Nanobody replacements against a Bacteroidota NTF2 family protein

The target is a nuclear transport factor 2 (NTF2) family protein from Bacteroidota, and the sequence here may be just one domain of it. The site combines a helical face, including Phe13, Tyr16, Gln24 and Arg31, with a neighbouring strand that runs through Arg80 and Ile81.

Target sequence: METQVKNQEVESFNEYTAIAEALQPYLDAARTGNGSGMRSVWFDHAHIVGSLDGNFINVDAQAFANFIDEVGGSPNVQARIVSIDYAGRAASARVEFLDWGGVRYTDFFVLYKQDGQWKISGKVYDSHDRN

The binder is a 124-residue nanobody, starting from: EVQLVESGGGLVRAGGSLRLSCAASLRSSNFYILLAGWFRQDPGKEREFVAAIFLEVGSTSYPDSVKGRFTISKDNARNAVYLQMNNLKPEDTAVYYCAVLLNSYTGSSVPKYWGQGTQVTVSS

Predicted structure:
């Protein structure tokens, strides 16, 4: 009880920090091209749906990780987490990318906290500008 | 990576109002403020969440104890965050701290920073 009450009173930013940190390997993969290195931040069944250049993209997380490994990183990419919302063990986040392969993206993530760890369950995105 | 300076605290009678300000100065253009907020601390107690705002989209969050009485807002041109406190009660007496979460455009950490605190005292 003492520890539980203390945690509830001390820090509301802890969950925001934890969710932001859970997203970092994915965001880093955009810069580095290390798709295999970000795979563990996704649930096994996680899925990605979105569009690029008018094409519908519909792939699982493993296929997406493999694609990132194949195409390589975007060293000048800028990624911004612009909002995080959570309730209990469920969360969403919005990320804005500039210059990921010359393209601007808006990503919406949904996350779940399992065994104390936030992991990505899905991403829905759209691409903008220069496409 | 950031310097935070709070102001606007003081002594006020119950039912009164105060407006706190937090000015942020980023050391590097590689960082942005993901989230800013206010916490408060009574002597001998842990810090308590008061309000938060996401600077890009402007969405806000409050605990029930202050909802409807306190409003957090931002001024992106001044890189500042404000807490308007209305209908103050003696139990709102505390040191109020500005806090931010930073993130980098290219980095991997989400560091948290605190201001020095400003005293708010509400007399009955």
């Amino acid at each position: 009880m003492e520890t539980q009450v203390k945690n509830q009173e001390v820090e509301s930013f802890n969950e925001y920090t934890a969710i932001a940190e859970a997203l970092q390997p994915y965001l880093d993969a955009a810069r580095t091209g290390n798709g295999s290195g970000m795979r563990s931040v996704w649930f096994d069944h996680a899925h990605i749906v979105g569009s690029l250049d008018g094409n519908f993209i519909n792939v699982d997380a493993q296929a997406f990780a493999n694609f990132i490994d194949e195409v390589g990183g975007s060293p000048n990419v800028q990624a911004r987490i612009v909002s995080i919302d959570y309730a209990g063990r469920a969360a969403s986040a919005r990320v804005e990318f500039l210059d990921w392969g010359g393209v601007r993206y808006t990503d919406f993530f949904v996350l779940y906290k399992q065994d104390g760890q936030w992991k990505i369950s899905g991403k829905v995105y759209d691409s903008h500008d220069r496409n | 990576e950031v310097q935070l300076v709070e102001s606007g605290g003081g002594l006020v009678r119950a039912g009164g109002s105060l407006r706190l300000s937090c000015a942020a100065s980023l050391r590097s253009s590689n960082f942005y403020i993901l989230l800013a907020g206010w916490f408060r601390q009574d002597p001998g107690k842990e810090r308590e969440f008061v309000a938060a705002i996401f600077l890009e989209v402007g969405s806000t969050s409050y605990p029930d104890s202050v909802k409807g009485r306190f409003t957090i807002s931002k001024d992106n041109a001044r890189n500042a965050v404000y807490l308007q406190m209305n209908n103050l009660k003696p139990e709102d007496t505390a040191v109020y701290y500005c806090a931010v979460l930073l993130n980098s455009y290219t980095g991997s950490s989400v560091p948290k920073y605190w201001g020095q605190g400003t005293q708010v005292t509400v007399s009955s």

Numbering is sequential along each chain, with no antibody scheme applied. None of these nanobodies has been made or assayed, so every structure and outcome is a prediction. Each candidate is built on the incumbent, the best design so far, and compared with it. At the start, the nanobody's CDR1 and CDR2 loops touch both helix and strand, CDR3 reaches across from Phe13 to Arg31, and a few framework residues meet the target's first helical turns.

1. Asn103Gln, in CDR3, scores below the incumbent. The original asparagine only grazes the target's Gln24 and Ile81, while the longer glutamine hydrogen-bonds to Gln24 and rests against Ile81. Elsewhere, the binder's Ala52 loses contact with target Phe13. The added reach may shift the nanobody enough to cost more than the new bond is worth.

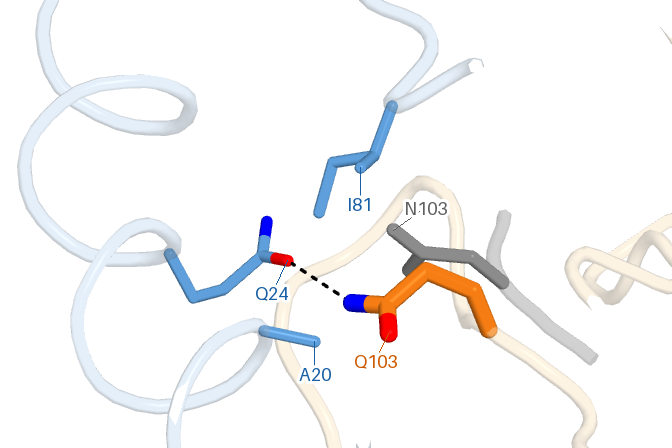
Asn103Gln near Ala20, Gln24 and Ile81, with the old side chain gray, the new one orange and the target's residues blue. Each close-up shows one of several predicted models, with close polar atoms joined by dashes; the discussion ignores those that don't recur across predictions.

2. Asn103Tyr also scores below the incumbent. The ring lies against target Ala20 and Ile81, and the backbone of binder Gly107 gains a hydrogen bond to Gln24. However, binder Ala52, Leu101 and Val110 come away from Phe13, Tyr16 and Ala20 respectively. Bulk here seems to displace contacts the nanobody already has.

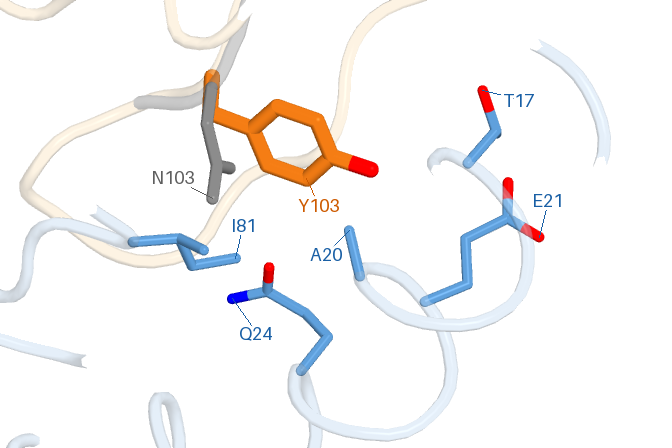
Asn103Tyr with target residues Thr17, Ala20, Glu21, Gln24 and Ile81.

3. Asn103Leu with Lys112Arg, both in CDR3, scores about level with the incumbent. Leucine settles against target Ala20 and Ile81. Arginine stays on Phe13 but trades the lysine's salt bridge with Glu11 for a hydrogen bond to Asn14. Binder Leu34 picks up Val82, while Val110 leaves Ala20 and Glu21. Gains and losses appear to cancel, and the starting design stays.

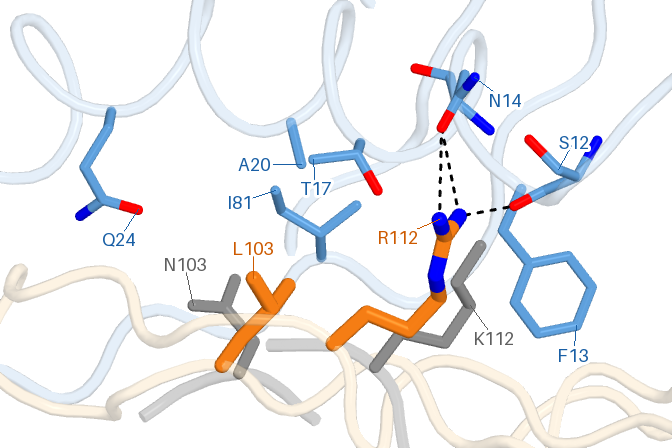
Lys112Arg and Asn103Leu with target residues including Phe13, Asn14, Ala20 and Ile81.

4. Gly37Leu in CDR1, Phe54Ile in CDR2 and Ser104Tyr in CDR3 together score far below the incumbent. No reliable binding arrangement is predicted. Previously, Gly37 and Ser104 just brush target Phe13 and Ala79, and Phe54 covers Tyr16, Ser83 and Ile84. Enlarging two small residues could cause crowding, but the three replacements cannot be judged separately.

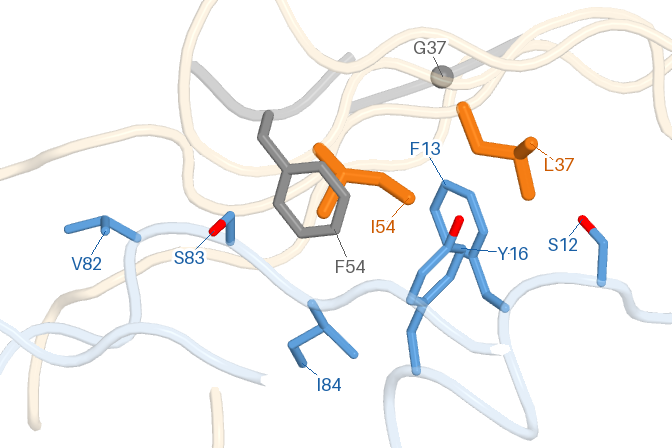
Phe54Ile and Gly37Leu, laid onto the earlier design's pose, near target Phe13, Tyr16, Ser83 and Ile84.

5. The combination of Glu56Ala in CDR2 with Ala99Trp and Lys112Tyr in CDR3 scores far below the incumbent, and its placement on the target is uncertain. It removes two salt bridges, from binder Glu56 to Arg80 and from Lys112 to Glu11. It also puts a tryptophan where alanine sits close to target Phe13. Lost charge pairing and crowding are both plausible causes.

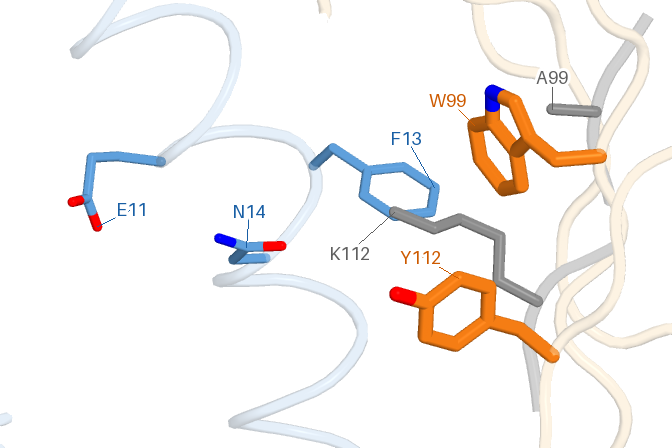
Lys112Tyr and Ala99Trp beside the target's Glu11, Phe13 and Asn14.

6. Tyr32Phe, in CDR1, scores far below the incumbent. Both rings lie against target Arg80, but only tyrosine hydrogen-bonds to the backbone of Ile81. New contacts from binder Leu34 to Val82 and Val110 to Gln24 do not compensate. Since the only chemical difference is a hydroxyl, that bond very likely helps anchor the loop on the strand.

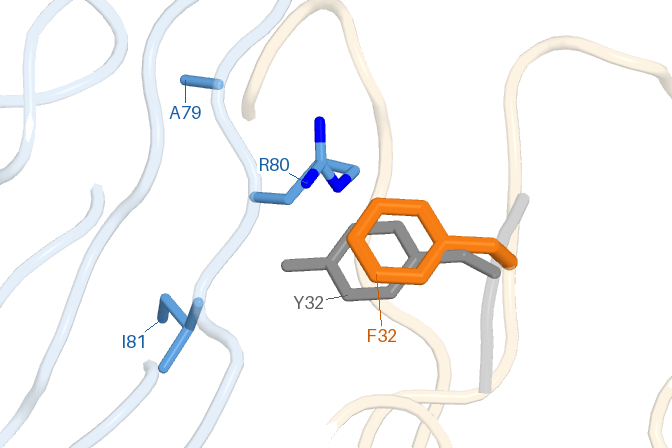
Tyr32Phe next to target Ala79, Arg80 and Ile81.

7. Phe54Leu with Asn103Ala scores far above the incumbent and takes its place. Leucine keeps target Tyr16 and Ile84 but gives up Ser83, and Ala103 has no lasting contact. Around them, binder Phe49 gains Phe13, Val57 gains Ser83 and Ser61 hydrogen-bonds to Ser12, while Leu101 leaves Tyr16. Two smaller side chains may let the surfaces fit together better, though neither replacement is tested alone.

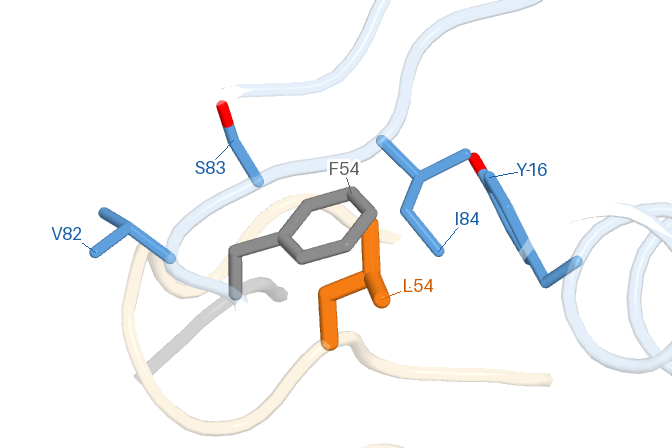
Phe54Leu with the target's Tyr16, Val82, Ser83 and Ile84.

8. Leu35Met in CDR1 plus Leu101Phe in CDR3 scores far below the new incumbent, with no dependable docked structure. In the incumbent, Leu35 sits against target Phe13 and Tyr16, and Leu101 against Thr17. Both replacements remain hydrophobic, so the trouble is probably shape: a flexible chain or a broad ring may fit this helix less well than leucine.

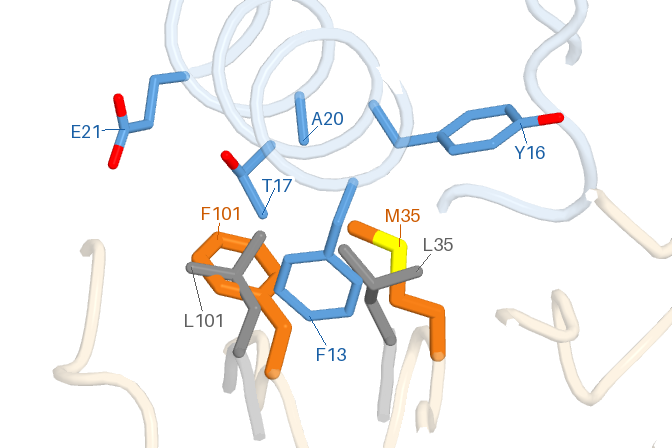
Leu35Met and Leu101Phe facing target Phe13, Tyr16, Thr17, Ala20 and Glu21.

9. Val57Ile in CDR2, with Tyr105Asp and Lys112Asp in CDR3, scores far below the incumbent. The complex cannot be modelled with confidence. Val57 ordinarily touches target Val82 and Ser83, and Lys112 touches Phe13. Tyr105 lies on Gln78 and Arg80, hydrogen-bonds to Arg80 and pairs backbones with Ala79. Losing that ring is one suspect, and adding negative charge near a glutamate-rich helix is another.

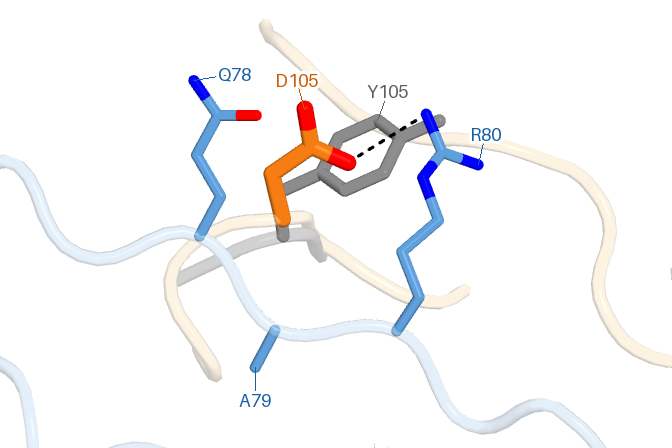
Tyr105Asp beside target Gln78, Ala79 and Arg80.

10. Ser108Thr, in CDR3, scores far below the incumbent. Serine skims target Gln24, Asp28 and Arg31, and threonine skims only the first two. Farther off, binder Phe49 and Ala52 lose Phe13 and Ser61 loses its bond to Ser12, although Lys112 gains one to Asn14. The local contacts do not explain so large a drop; the extra methyl may alter how the loop seats the nanobody.

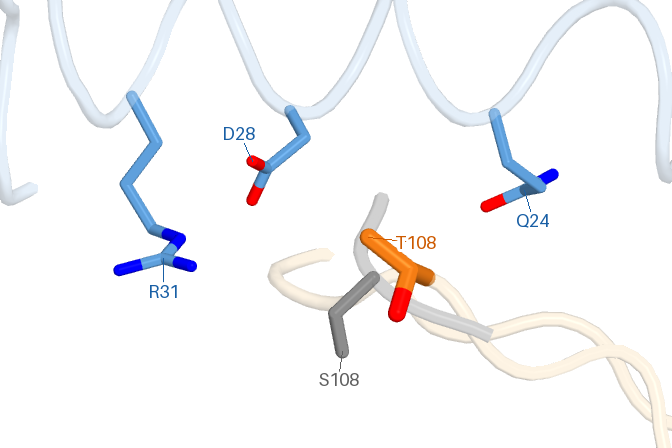
Ser108Thr near the target's Gln24, Asp28 and Arg31.

11. Three CDR3 replacements, Leu101Ser, Gly107Val and Ser109Asn, score far below the incumbent. Ser101 hydrogen-bonds to target Thr17 in place of leucine's packing, while positions 107 and 109 stay at the fringe of the helix. Binder Ser108 gains a bond to Asp28, and Val110 touches Thr17 and bonds to Glu21 through its backbone. However, Tyr105 loses its backbone pairing with Ala79, suggesting that the loop gains the helix at the strand's expense.

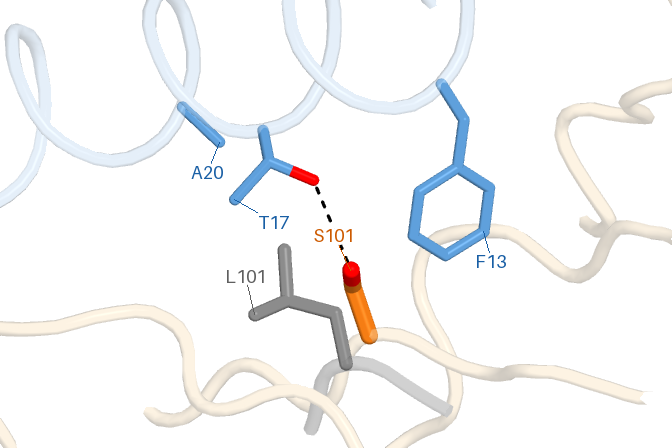
Leu101Ser with target Phe13, Thr17 and Ala20.

12. Glu56Asp scores above the incumbent and is carried forward. Both acids form a salt bridge with target Arg80 and touch Val82, so the contacts alone do not account for the gain. Aspartate is one methylene shorter and may hold the same charge pair with less flexibility to give up.

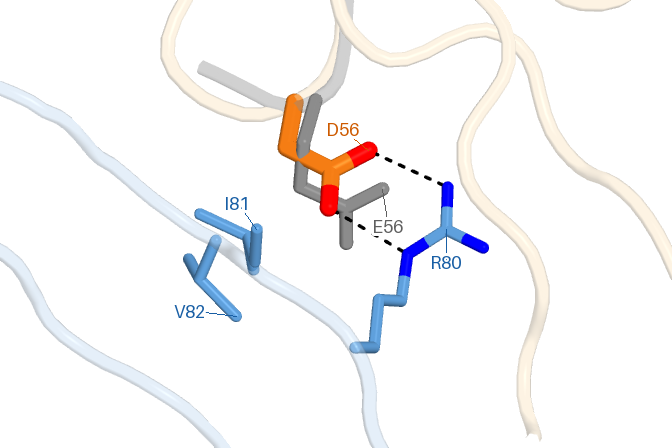
Glu56Asp alongside target Arg80, Ile81 and Val82.

13. Tyr32Gln, Tyr105Phe and Gly107Ser together score far below the incumbent, and no convincing complex emerges. Both tyrosines that grip the target strand change at once: position 32 loses its ring on Arg80, and position 105 loses its hydroxyl. Gly107 only brushes Gln24, Leu27 and Asp28 beforehand. The result fits the sensitivity of Tyr32 in candidate 6 without isolating any replacement.

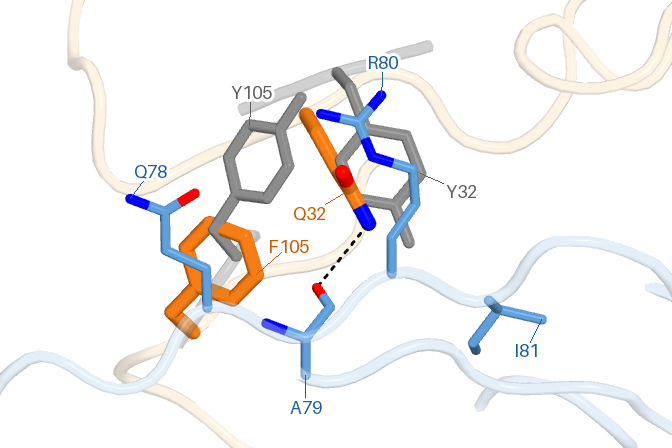
Tyr105Phe and Tyr32Gln along the target strand from Gln78 to Ile81.

14. Tyr32Phe with Ala99Leu and Ser104Phe scores far below the incumbent, again without a trustworthy pose. Larger side chains replace Ala99, which by now rests on target Phe13, and Ser104, at the edge of Ala79. Tyr32Phe is costly even alone, so this says little about its two companions.

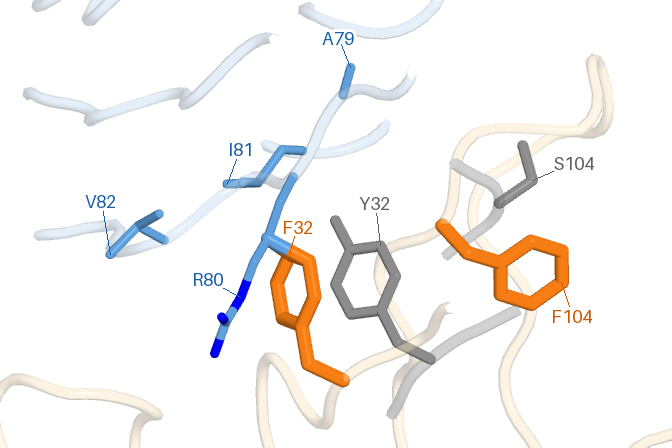
Tyr32Phe and Ser104Phe near target Ala79, Arg80, Ile81 and Val82.

15. Ser59Thr, in CDR2, scores much the same as the incumbent and is not kept. Serine makes no consistent contact, and threonine just reaches target Tyr16. This peripheral position seems to have room for a methyl but little use for one.

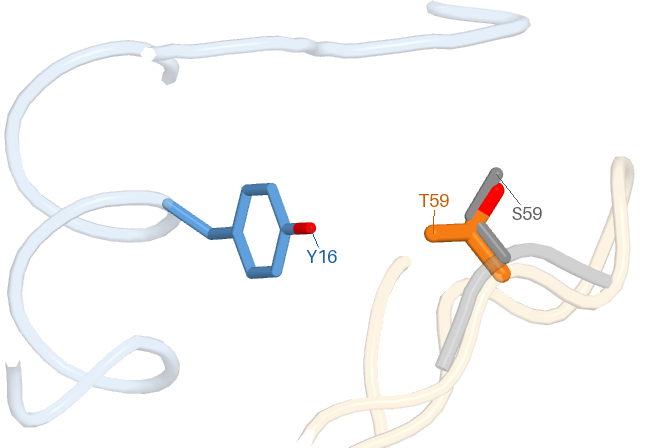
Ser59Thr beside the target's Tyr16.

16. Gly107Glu scores on a par with the incumbent, which stays. Glycine lightly touches target Gln24, Leu27 and Asp28, and glutamate only Gln24. Binder Ser108 gains contact with Asp28 and the Ser109 backbone bonds to Gln24, while Thr106 stops packing against Arg31. The loop appears to accommodate a side chain here by exchanging contacts.

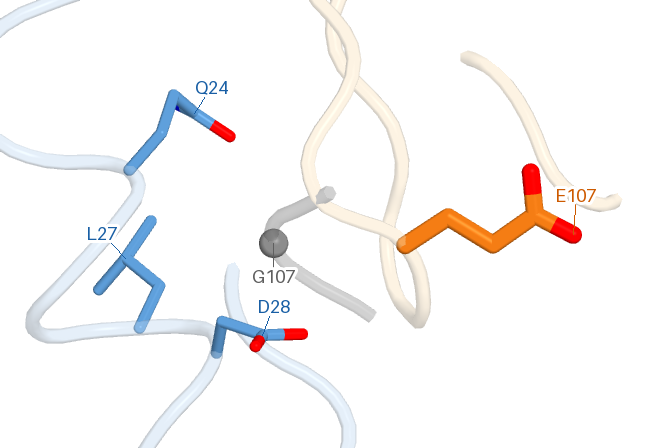
Gly107Glu near target Gln24, Leu27 and Asp28.

17. Ser108Thr with Lys112Arg scores below the incumbent. Position 108 goes from glancing contact to backbone hydrogen bonds with target Gln24 and Asp28. Arg112 keeps Phe13 and adds bonds to Asn14 and Thr17, while binder Leu101 gains Phe13 and Val110 gains Ala20. These additions do not explain the decline, but candidate 10 makes the threonine the likelier liability.

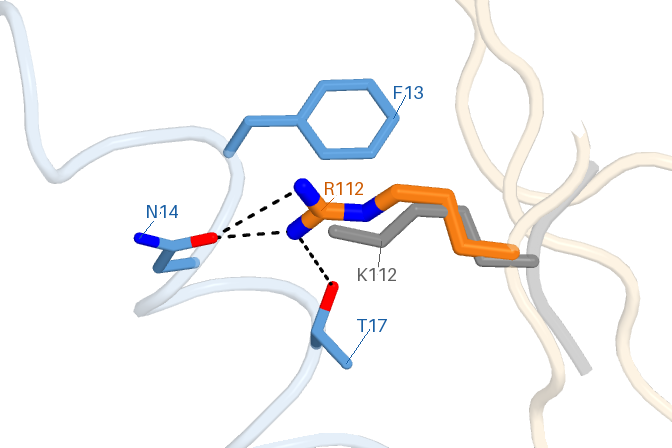
Lys112Arg with target Phe13, Asn14 and Thr17.

18. Ala99Ile, Pro111Gln and Lys112Arg, all in CDR3, score above the incumbent and are kept. Isoleucine presents more hydrophobic surface to target Phe13 than alanine does. Arg112 leaves Phe13 and hydrogen-bonds to Asn14, and the backbone of binder Ser109 bonds to Gln24. Position 111 has no stable contact either way, though removing proline may free the loop. The gain belongs to the three together.

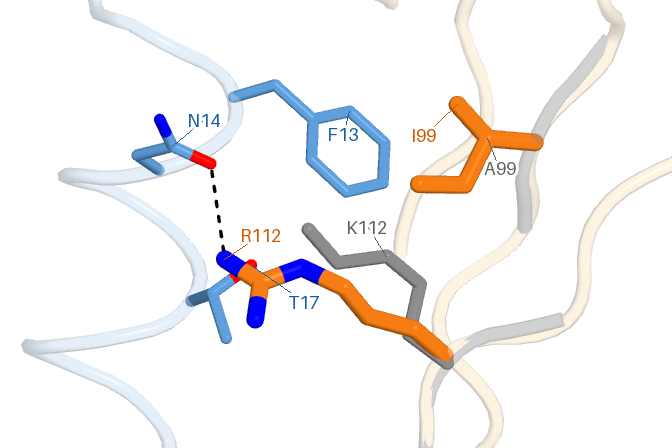
Lys112Arg and Ala99Ile beside target Phe13, Asn14 and Thr17.

Candidate 18 is the best design overall. It scores far above the starting nanobody, and its interface is predicted with confidence. It carries Phe54Leu, Glu56Asp, Ala99Ile, Asn103Ala, Pro111Gln and Lys112Arg.

Final sequence: EVQLVESGGGLVRAGGSLRLSCAASLRSSNFYILLAGWFRQDPGKEREFVAAILLDVGSTSYPDSVKGRFTISKDNARNAVYLQMNNLKPEDTAVYYCIVLLASYTGSSVQRYWGQGTQVTVSS

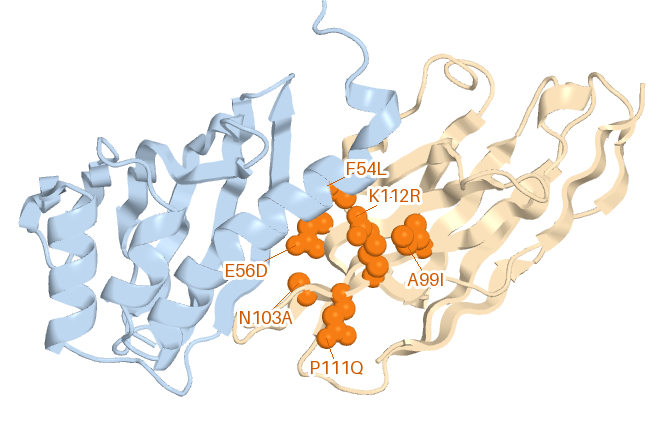
The final complex, with the target pale blue, the binder pale orange and side chains that differ from the start as orange spheres.

On the target strand, the predictions favor a binder that surrounds Arg80. Tyr32 supplies a ring against it and a hydroxyl for the Ile81 backbone, Tyr105 supplies another ring and backbone pairing with Ala79, and position 56 supplies an acid, preferably aspartate. Hydrophobic Leu34, Leu54 and Val57 cover the stretch from Ile81 to Ile84.

On the helical face, the favored design encloses target Phe13 with the nonpolar binder residues Leu35, Phe39, Phe49, Ala52 and Ile99. Leu35 and Leu54 share Tyr16, and Leu101 rests on Thr17. Hydrogen bonds line the rim, from binder Ser61 to Ser12, Arg112 to Asn14, and the backbones of Ser109 and Thr106 to Gln24 and Arg31. Arginine at 112 appears in level, losing and winning candidates, so its own value is unsettled.

The predictions argue against removing the Tyr32 hydroxyl, putting threonine at 108, or enlarging 103 to glutamine or tyrosine; the best design has alanine there. Combinations that alter Tyr105 or Leu101, or bring large aromatics to 99 or 104, also fare poorly, though the individual causes are uncertain. Positions 59 and 107 tolerate the single replacements tried without benefit. Overall, the predictions favor preserving the strand bonds and the cluster around Phe13 over collecting extra contacts at the edges.